Side-chain replacements in a nanobody against a phytocyanin domain-containing protein

The target was a phytocyanin domain-containing protein from Vigna.

Target sequence: MLVLCSDMAHATNYVVGGRDGWSTNASSWSGKVFKTGDKLLFVYDATKHNVVVVDQGGYNSCSAPAGSKTYQTGHDYIQLLKGLSYFISSFPGDCQAGTKFSCTAL

Starting nanobody, numbered sequentially rather than by an antibody scheme: QVQLVESGGGLVQAGGSLRLSCAASGFTISTNKVHWYRQAPGKEREWVAAISPDGGSTHYADSVKGRFTISRDNAKNTVYLQMNSLKPEDTAVYYCNVLVLTSPFYGIDYWGQGTQVTVSS

The predicted pose of the binder on its target:
Amino acid sequence: MLVLCSDMAHATNYVVGGRDGWSTNASSWSGKVFKTGDKLLFVYDATKHNVVVVDQGGYNSCSAPAGSKTYQTGHDYIQLLKGLSYFISSFPGDCQAGTKFSCTAL
Amino acid sequence: QVQLVESGGGLVQAGGSLRLSCAASGFTISTNKVHWYRQAPGKEREWVAAISPDGGSTHYADSVKGRFTISRDNAKNTVYLQMNSLKPEDTAVYYCNVLVLTSPFYGIDYWGQGTQVTVSS
């Protein structure tokens, strides 16, 4: 397939949590500054985690209101909007154990 | 140039079996964790299975545990997904994926073109 030979997902992505991926170590990498439009990649076992976009209150309390934007594919690309962004896993106990990430895009 | 090519998909009746292959070229797959994902029409892509570089650790989504087996043959630079006891809900395009880290926090995400699996009732 000519279109597919070199094109699928060759962009460089910031892997949230690095080698460990989206896991209980993710919170230790919080606070990094990005540019607006940069993409985050969340890679994880979708039976153990999800990715929920929350505000600062939800981040601090590890709670996600009903209707929060939720990803659960195990391989989620999220493009950053200008300003502060907060992400948690809403699986029981997971955010509290460190599966959360915050950052700023300028 | 890194490339992943899936094969082995097709039409099969419920209860049947298929074996998918993911052949890598342009890099040695044995240094990488490999994932299988699937995407049914109108649904989000979902994770199916993963295998460690040496093959010693395997993981499965709950929906496929006990029915699917991921394996690898590093000499052939290939990963397999053996799918047994297939159900109509297994109908999807199946993709293999490798994330290659180029630094501690940045990586290049490689996907194959996918192979169609259709399970008729």
């Amino acid at each position: 397939m000519l279109v597919l030979c070199s094109d699928m997902a060759h962009a460089t992505n910031y892997v949230v949590g690095g080698r460990d991926g989206w896991s209980t170590n993710a919170s230790s990498w919080s606070g990094k500054v990005f540019k607006t439009g940069d993409k985050l990649l969340f890679v994880y076992d979708a039976t153990k985690h999800n990715v929920v976009v929350v505000d600062q209150g939800g981040y601090n309390s590890c709670s996600a209101p009903a209707g929060s934007k939720t990803y659960q594919t195990g391989h989620d690309y999220i493009q950053l909007l200008k300003g502060l962004s907060y992400f948690i896993s809403s699986f029981p106990g997971d955010c509290q154990a460190g599966t959360k990430f915050s950052c700023t895009a300028l | 140039q890194v490339q992943l090519v899936e094969s082995g998909g097709g039409l099969v009746q419920a209860g049947g079996s298929l074996r998918l292959s993911c052949a890598a070229s342009g890099f040695t797959i044995s240094t990488n964790k490999v994932h299988w994902y699937r995407q049914a029409p109108g649904k989000e892509r979902e994770w199916v299975a993963a295998i460690s570089p040496d093959g010693g650790s395997t993981h499965y989504a709950d929906s496929v545990k006990g029915r699917f087996t991921i394996s690898r043959d590093n000499a052939k630079n290939t990963v397999y997904l053996q799918m047994n006891s297939l159900k109509p809900e297994d109908t999807a395009v199946y993709y293999c994926n490798v994330l290659v880290l180029t630094s501690p926090f940045y990586g290049i995400d490689y996907w194959g073109q996918g192979t169609q699996v259709t399970v008729s009732s």

All structures and binding changes described here were computed predictions, not experimental observations.

The first step made the replacements N97Y/L101Q/D109N in the binder's CDR3 loop. N97 had grazed target H75, L101 had rested against target V15 and R19, and D109 had packed against and hydrogen-bonded to target H75 and Y77. After these replacements, the binder was predicted to bind more loosely, and the starting design remained the running best. The variant could not be placed reliably on the target, and no single replacement could be blamed.

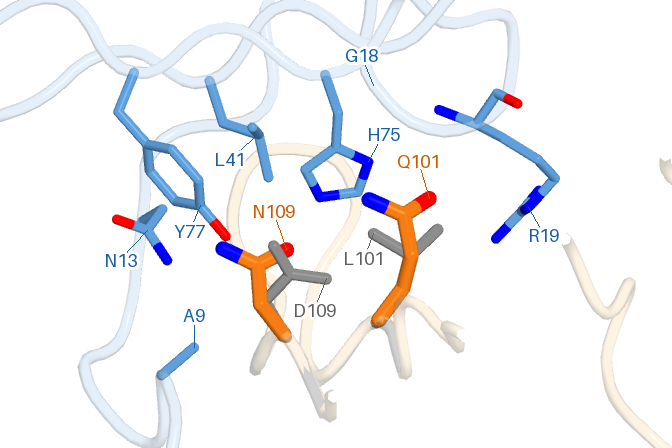
D109N and L101Q overlaid on the earlier pose near target R19, H75 and Y77, with old side chains in gray, new ones in orange and target residues in blue. In every panel, a dashed line is a polar contact in that particular model; the text follows the consensus of the predictions, so the two can differ.

Step two introduced F105Y/Y106E/Y110F. Binder F105 had lain against target Y14, G17, G18 and W29, and Y106 against target N13 and Y14, while Y110 had no lasting contact. The modelled binder engaged the target about as tightly as the running best did, and the replacements were not kept. Y105 touched target Y14, W29 and K32 and preserved a backbone hydrogen bond to target V15. E106 met target T12 and hydrogen-bonded to Y14, and F110 stayed unengaged. Retaining an aromatic ring at 105 may have helped keep the exchange neutral.

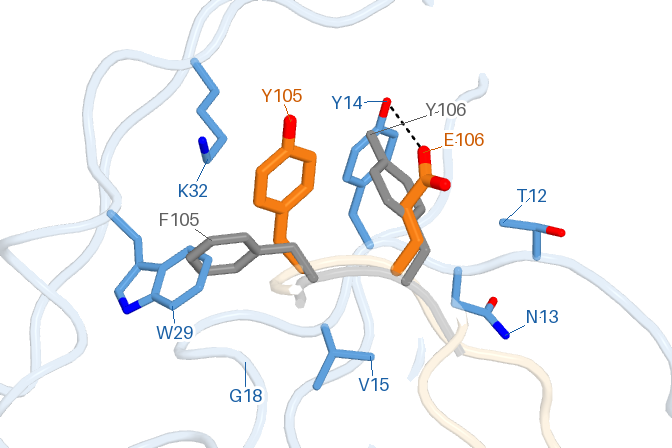
F105Y and Y106E beside target T12, Y14, W29 and K32.

Step three tested G107S/I108Y. Binder G107 had formed a backbone hydrogen bond with target N13, and I108 had only brushed target A9 and A11. With this pair, the complex was expected to form less readily, so the running best stood. No dependable arrangement emerged to show which replacement was responsible.

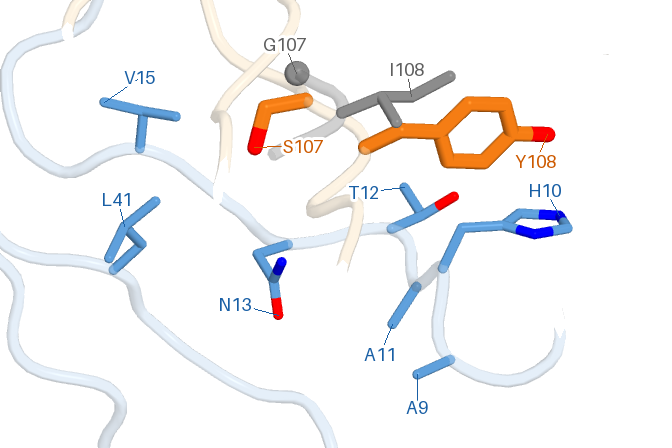
G107S and I108Y near target A9, A11 and N13.

In step four, L101R/F105R replaced the leucine lying against target V15 and R19 and the phenylalanine beside target Y14 and W29. Upon this change, the predicted complex formed less readily, and the pair was discarded. The new contacts were uncertain, but two positive charges plausibly suited neither the nonpolar surfaces nor the nearby target R19.

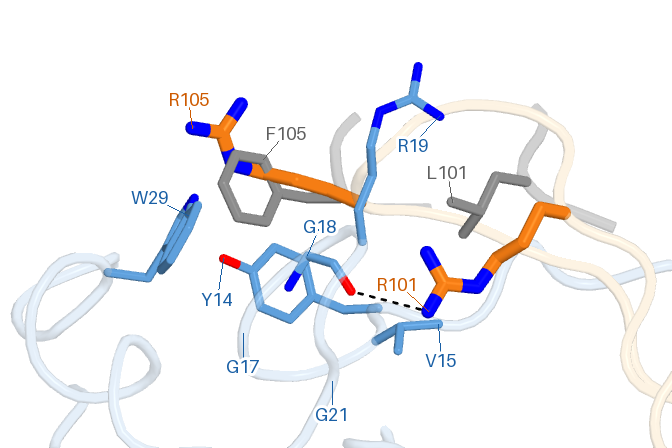
L101R and F105R near target Y14, V15, R19 and W29.

Step five combined L99F/D109A. Binder L99 had sat against target V15 and L41, and D109 had hydrogen-bonded to target H75 and Y77. In the prediction, the pair rendered the binder less sticky toward the target, and it was dropped. No trustworthy structure resulted. Alanine could not supply those side-chain hydrogen bonds and phenylalanine may have crowded the leucine's site, but the two effects were not separated.

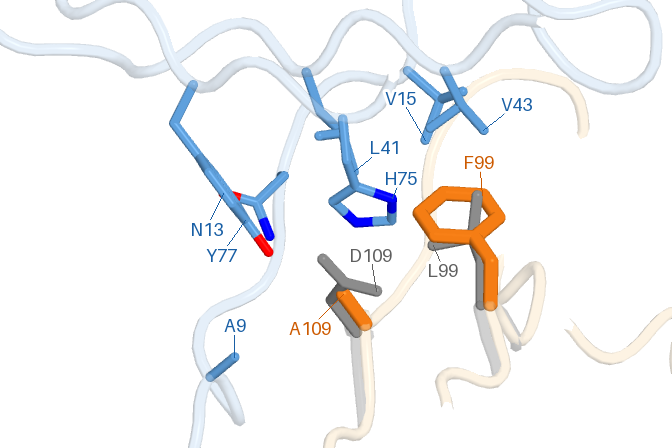
L99F and D109A overlaid on the earlier pose near target V15, L41, H75 and Y77.

Step six made H59D/D109L. Binder H59, in CDR2, had no steady partner, whereas D109 still bonded to target H75 and Y77. The computed outcome was a gain in binding, and this variant became the running best. D59 formed a salt bridge with target K48, although it also lay near the like-charged target D45. L109 leaned on target H75 without the former hydrogen bonds. Elsewhere, binder W47 gained contact with target T47, and L99 lost target L41. The new charge pair may have outweighed the lost bonds, though neither replacement was tested alone.

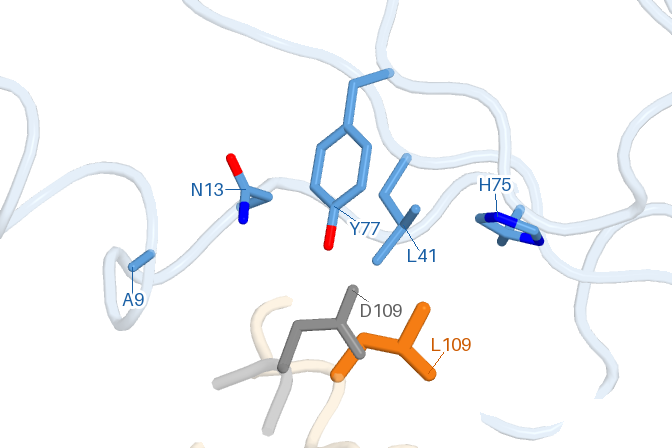
D109L beside target L41, H75 and Y77.

Step seven enlarged two residues through F105W/G107F. In the running best, F105 touched target Y14 and W29, and the backbones of F105 and G107 bonded to target V15 and N13, respectively. After the replacements, the binder was predicted to bind far more loosely, and the variant was set aside. With no reliable placement, the cause remained unclear, although this version of the loop may not have accommodated both large rings.

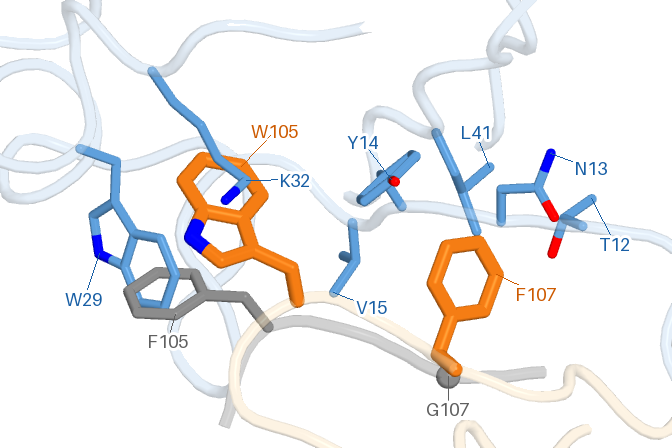
F105W and G107F near target N13, Y14, V15 and W29.

Step eight applied Y106T/G107F/L109E. Binder Y106 had covered target T12, N13 and Y14, G107 had offered only its backbone bond to target N13, and L109 had touched target H75. The modelled binder engaged the target more tightly than the running best did, and all three replacements were carried forward. F107 spread across target N13, Y14, V15, L41 and Y77, T106 retained target Y14, and E109 hydrogen-bonded to target H75 and Y77. Filling a largely nonpolar patch and restoring polar bonds could both have contributed.

Contacts also shifted elsewhere. Binder H35 reached target V43, E44 met target T73, and W47 regained a backbone bond to that threonine. Binder Y37 lost its hydrogen bond to target H75, W47 left target T47, and L101 left target V15.

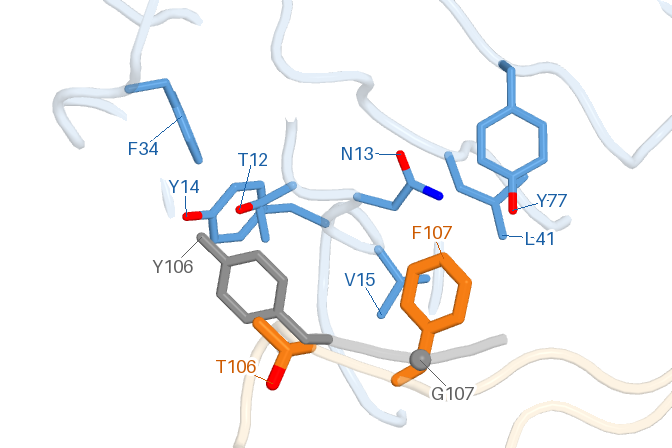
Y106T and G107F beside target N13, Y14, V15, L41 and Y77.

Step nine made F105W alone, at a phenylalanine that touched target Y14, W29 and K32. With tryptophan there, the complex was expected to form more readily, and the variant became the running best. W105 kept those contacts and the backbone bond to target V15 while extending to target F34 and F101. Binder W47 also picked up target A46. The larger ring probably filled this aromatic site more completely. This design differed from the step seven variant only at 106 and 109, so the value of the W105 and F107 pair apparently depended on one or both of those neighbours.

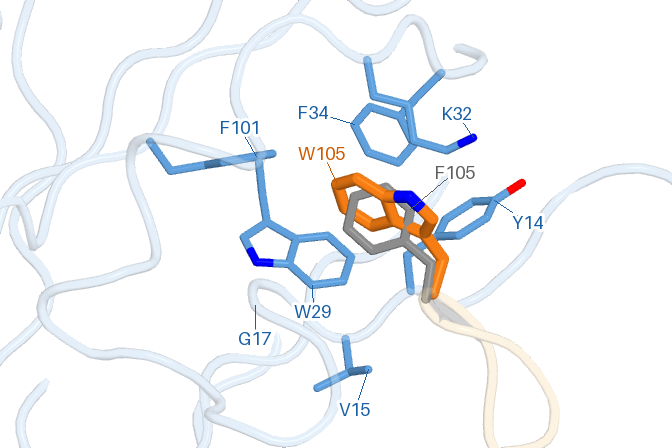
F105W among target Y14, W29, K32, F34 and F101.

In step ten, L101V shortened a binder side chain that rested on target R19. Upon this replacement, the predicted complex formed far less readily, and leucine was retained. V101 still touched target R19 and added G18, while binder E109 gained packing against target H75. These contacts did not explain so large a loss. Valine's branching close to the backbone may have disfavoured the loop's bound shape.

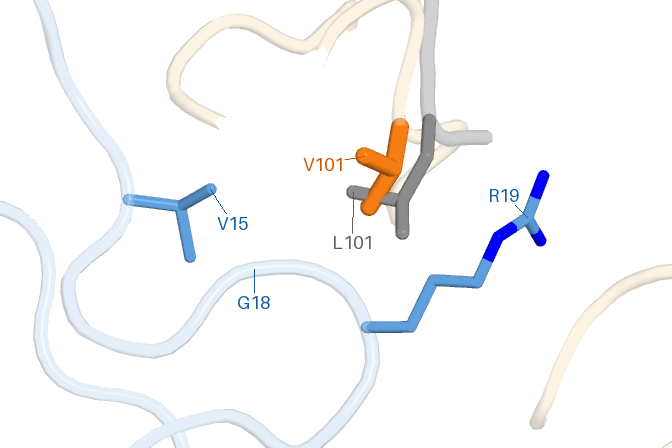
L101V beside target V15, G18 and R19.

Step eleven, L101E, put an acid in place of the same leucine next to target R19. In the prediction, this rendered the binder much less sticky toward the target, and it was not adopted. E101 lay against the arginine but formed no salt bridge. An opposite charge nearby was evidently insufficient, and together with the valine result this suggested that both leucine's shape and its nonpolar character mattered.

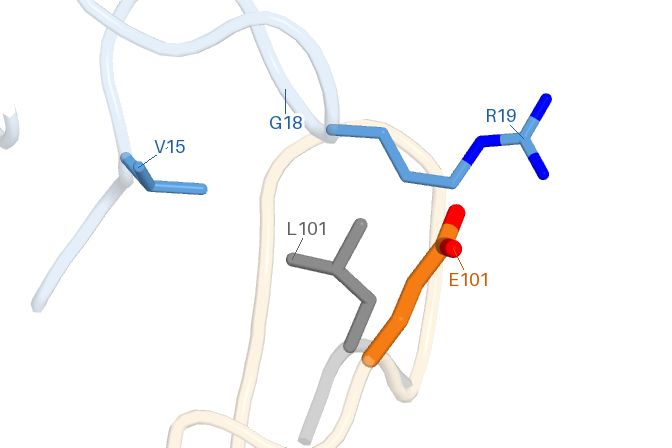
L101E beside target V15, G18 and R19.

Step twelve introduced T106L/E109W. Binder T106 had touched target Y14, and E109 had hydrogen-bonded to target H75 and Y77. The computed outcome was a large loss of binding, leaving the running best unchanged. The variant had no well-defined position on the target. Exchanging a hydrogen-bonding carboxylate for a bulky ring was a plausible cause, although T106L could have shared in the loss.

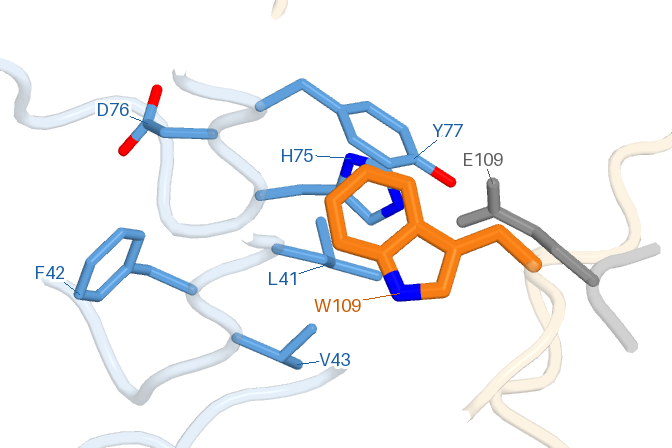
E109W overlaid on the earlier pose near target L41, H75 and Y77.

Step thirteen made L99N, where the binder's leucine had packed against target L41. After this replacement, the binder was predicted to bind far more loosely, and L99 stayed. New contacts could not be assigned with confidence. A shorter, polar amide probably made a poor partner for the target's hydrocarbon side chain.

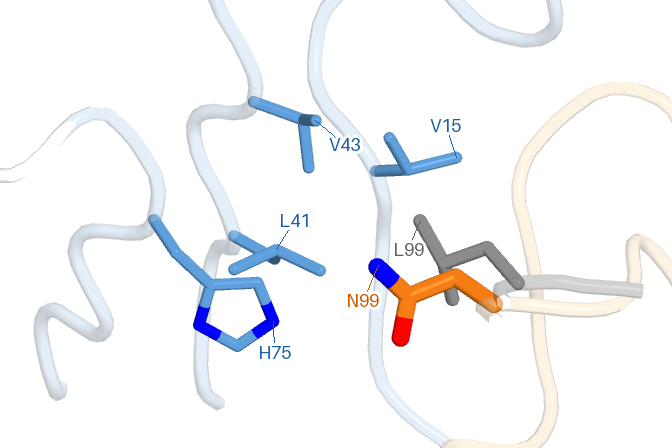
L99N near target V15, L41 and V43.

In step fourteen, W105P/F107G removed two binder rings. W105 had contacted target Y14, W29, K32, F34 and F101, and F107 had covered target N13, Y14, V15, L41 and Y77. The modelled binder engaged the target far less tightly than the running best did, and it was discarded. No reliable structure was obtained, but much nonpolar packing was presumably lost. Proline, lacking an amide hydrogen, may also have disrupted the backbone pairing with target V15.

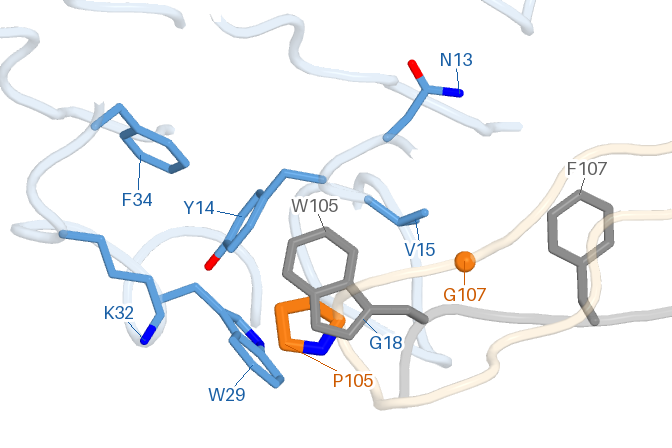
W105P and F107G near target N13, Y14, V15, W29 and F34.

Step fifteen, L99P, again replaced the binder leucine adjoining target L41. With proline there, the complex was expected to form far less readily, and the running best was kept. The bound arrangement was uncertain. Proline could have distorted the base of CDR3 and, like asparagine, probably failed to reproduce leucine's nonpolar reach.

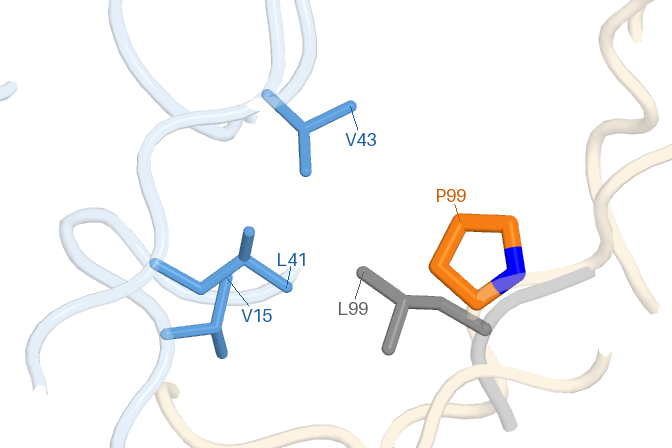
L99P overlaid on the earlier pose near target V15, L41 and V43.

Step sixteen combined D59H/L101R/E109W. Binder D59 had paired with target K48, L101 had rested on target R19, and E109 had bonded to target H75 and Y77. Upon these replacements, the predicted complex formed much less readily, and none was kept. The variant could not be positioned with confidence. Removal of the salt bridge, repulsion between arginines and loss of the glutamate's hydrogen bonds were all possible contributors.

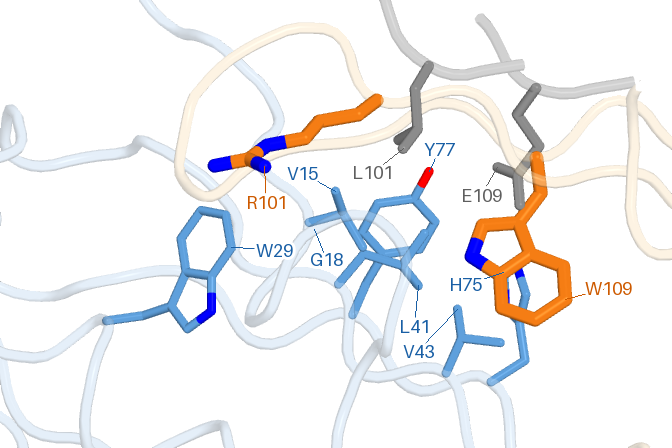
L101R and E109W overlaid on the earlier pose near target V15, G18, H75 and Y77.

Step seventeen tested F107L alone, at the ring spanning target N13, Y14, V15, L41 and Y77. In the prediction, leucine rendered the binder far less sticky toward the target, so phenylalanine remained. Although no dependable contacts emerged, the result suggested that hydrophobicity alone was insufficient in this loop, and that a broad, flat ring fitted the patch better.

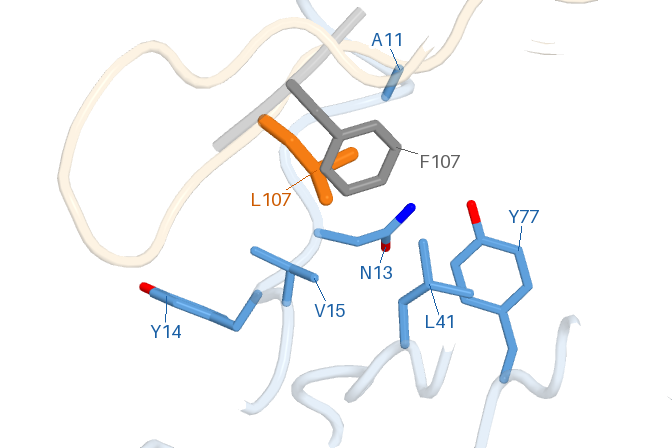
F107L near target N13, Y14, V15, L41 and Y77.

Step eighteen made L99M/W105M, replacing the leucine against target L41 and the tryptophan among target Y14, W29, K32, F34 and F101. The computed outcome was a loss of binding, and the pair was not retained. M99 touched target V15 instead of L41, while M105 kept the backbone bond and every packing partner except target F101. Binder E109 gained packing on target H75, but H35 lost target V43, W47 lost target A46, and Y37 lost its bond to target G74. The flexible methionines may have seated the binder less snugly, though their individual effects were unknown.

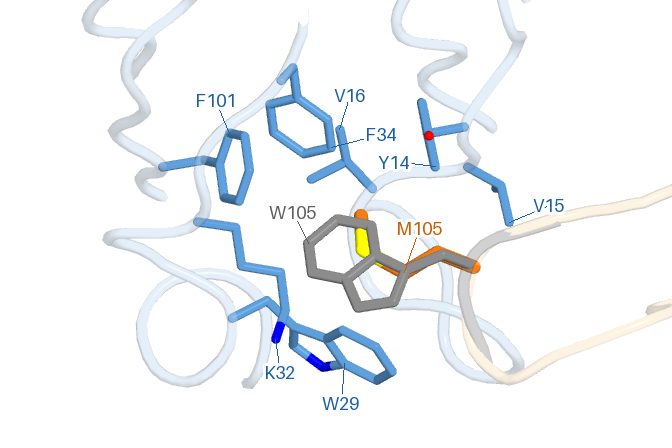
W105M among target Y14, W29, K32, F34 and F101.

The best design overall was that of step nine, which carried H59D/F105W/Y106T/G107F/D109E. It was predicted to bind far better than the starting nanobody, with a confidently modelled interface.

Final sequence: QVQLVESGGGLVQAGGSLRLSCAASGFTISTNKVHWYRQAPGKEREWVAAISPDGGSTDYADSVKGRFTISRDNAKNTVYLQMNSLKPEDTAVYYCNVLVLTSPWTFIEYWGQGTQVTVSS

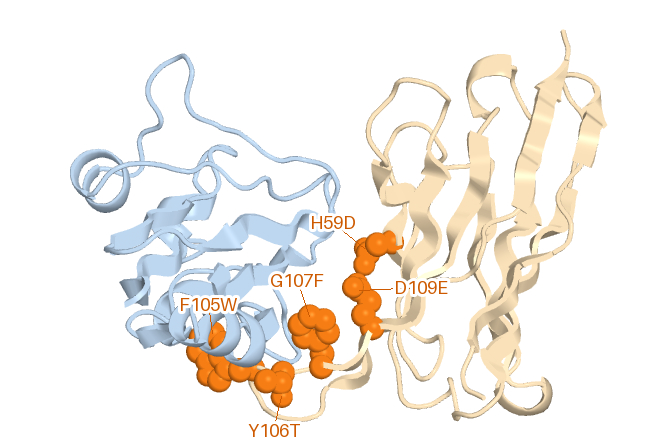
The whole final complex, with the target in pale blue, the binder in pale orange and side chains differing from the start as orange spheres.

Taken together, the predictions favoured a CDR3 that presented two aromatic side chains: tryptophan at 105, reaching target W29, F34 and F101 while its backbone paired with target V15, and phenylalanine at 107, covering target V15, L41 and Y77. This pair was favoured alongside threonine at 106 and glutamate at 109, which hydrogen-bonded to target H75 and Y77, but not alongside tyrosine and leucine at those positions. Leucines were preferred at binder positions 99 and 101, against target L41 and R19. Aspartate at 59 supplied a salt bridge to target K48, although its benefit was never isolated. Binder framework residues Y37, R45, W47 and W111, which were never varied, held the target stretch from T73 to H75.

The predictions disfavoured asparagine or proline at binder position 99, valine or glutamate at 101, and leucine in place of the ring at 107. Arginine at 101, a nonaromatic residue at 105 and tryptophan at 109 also appeared only in variants predicted to bind more weakly, though always in company with other replacements.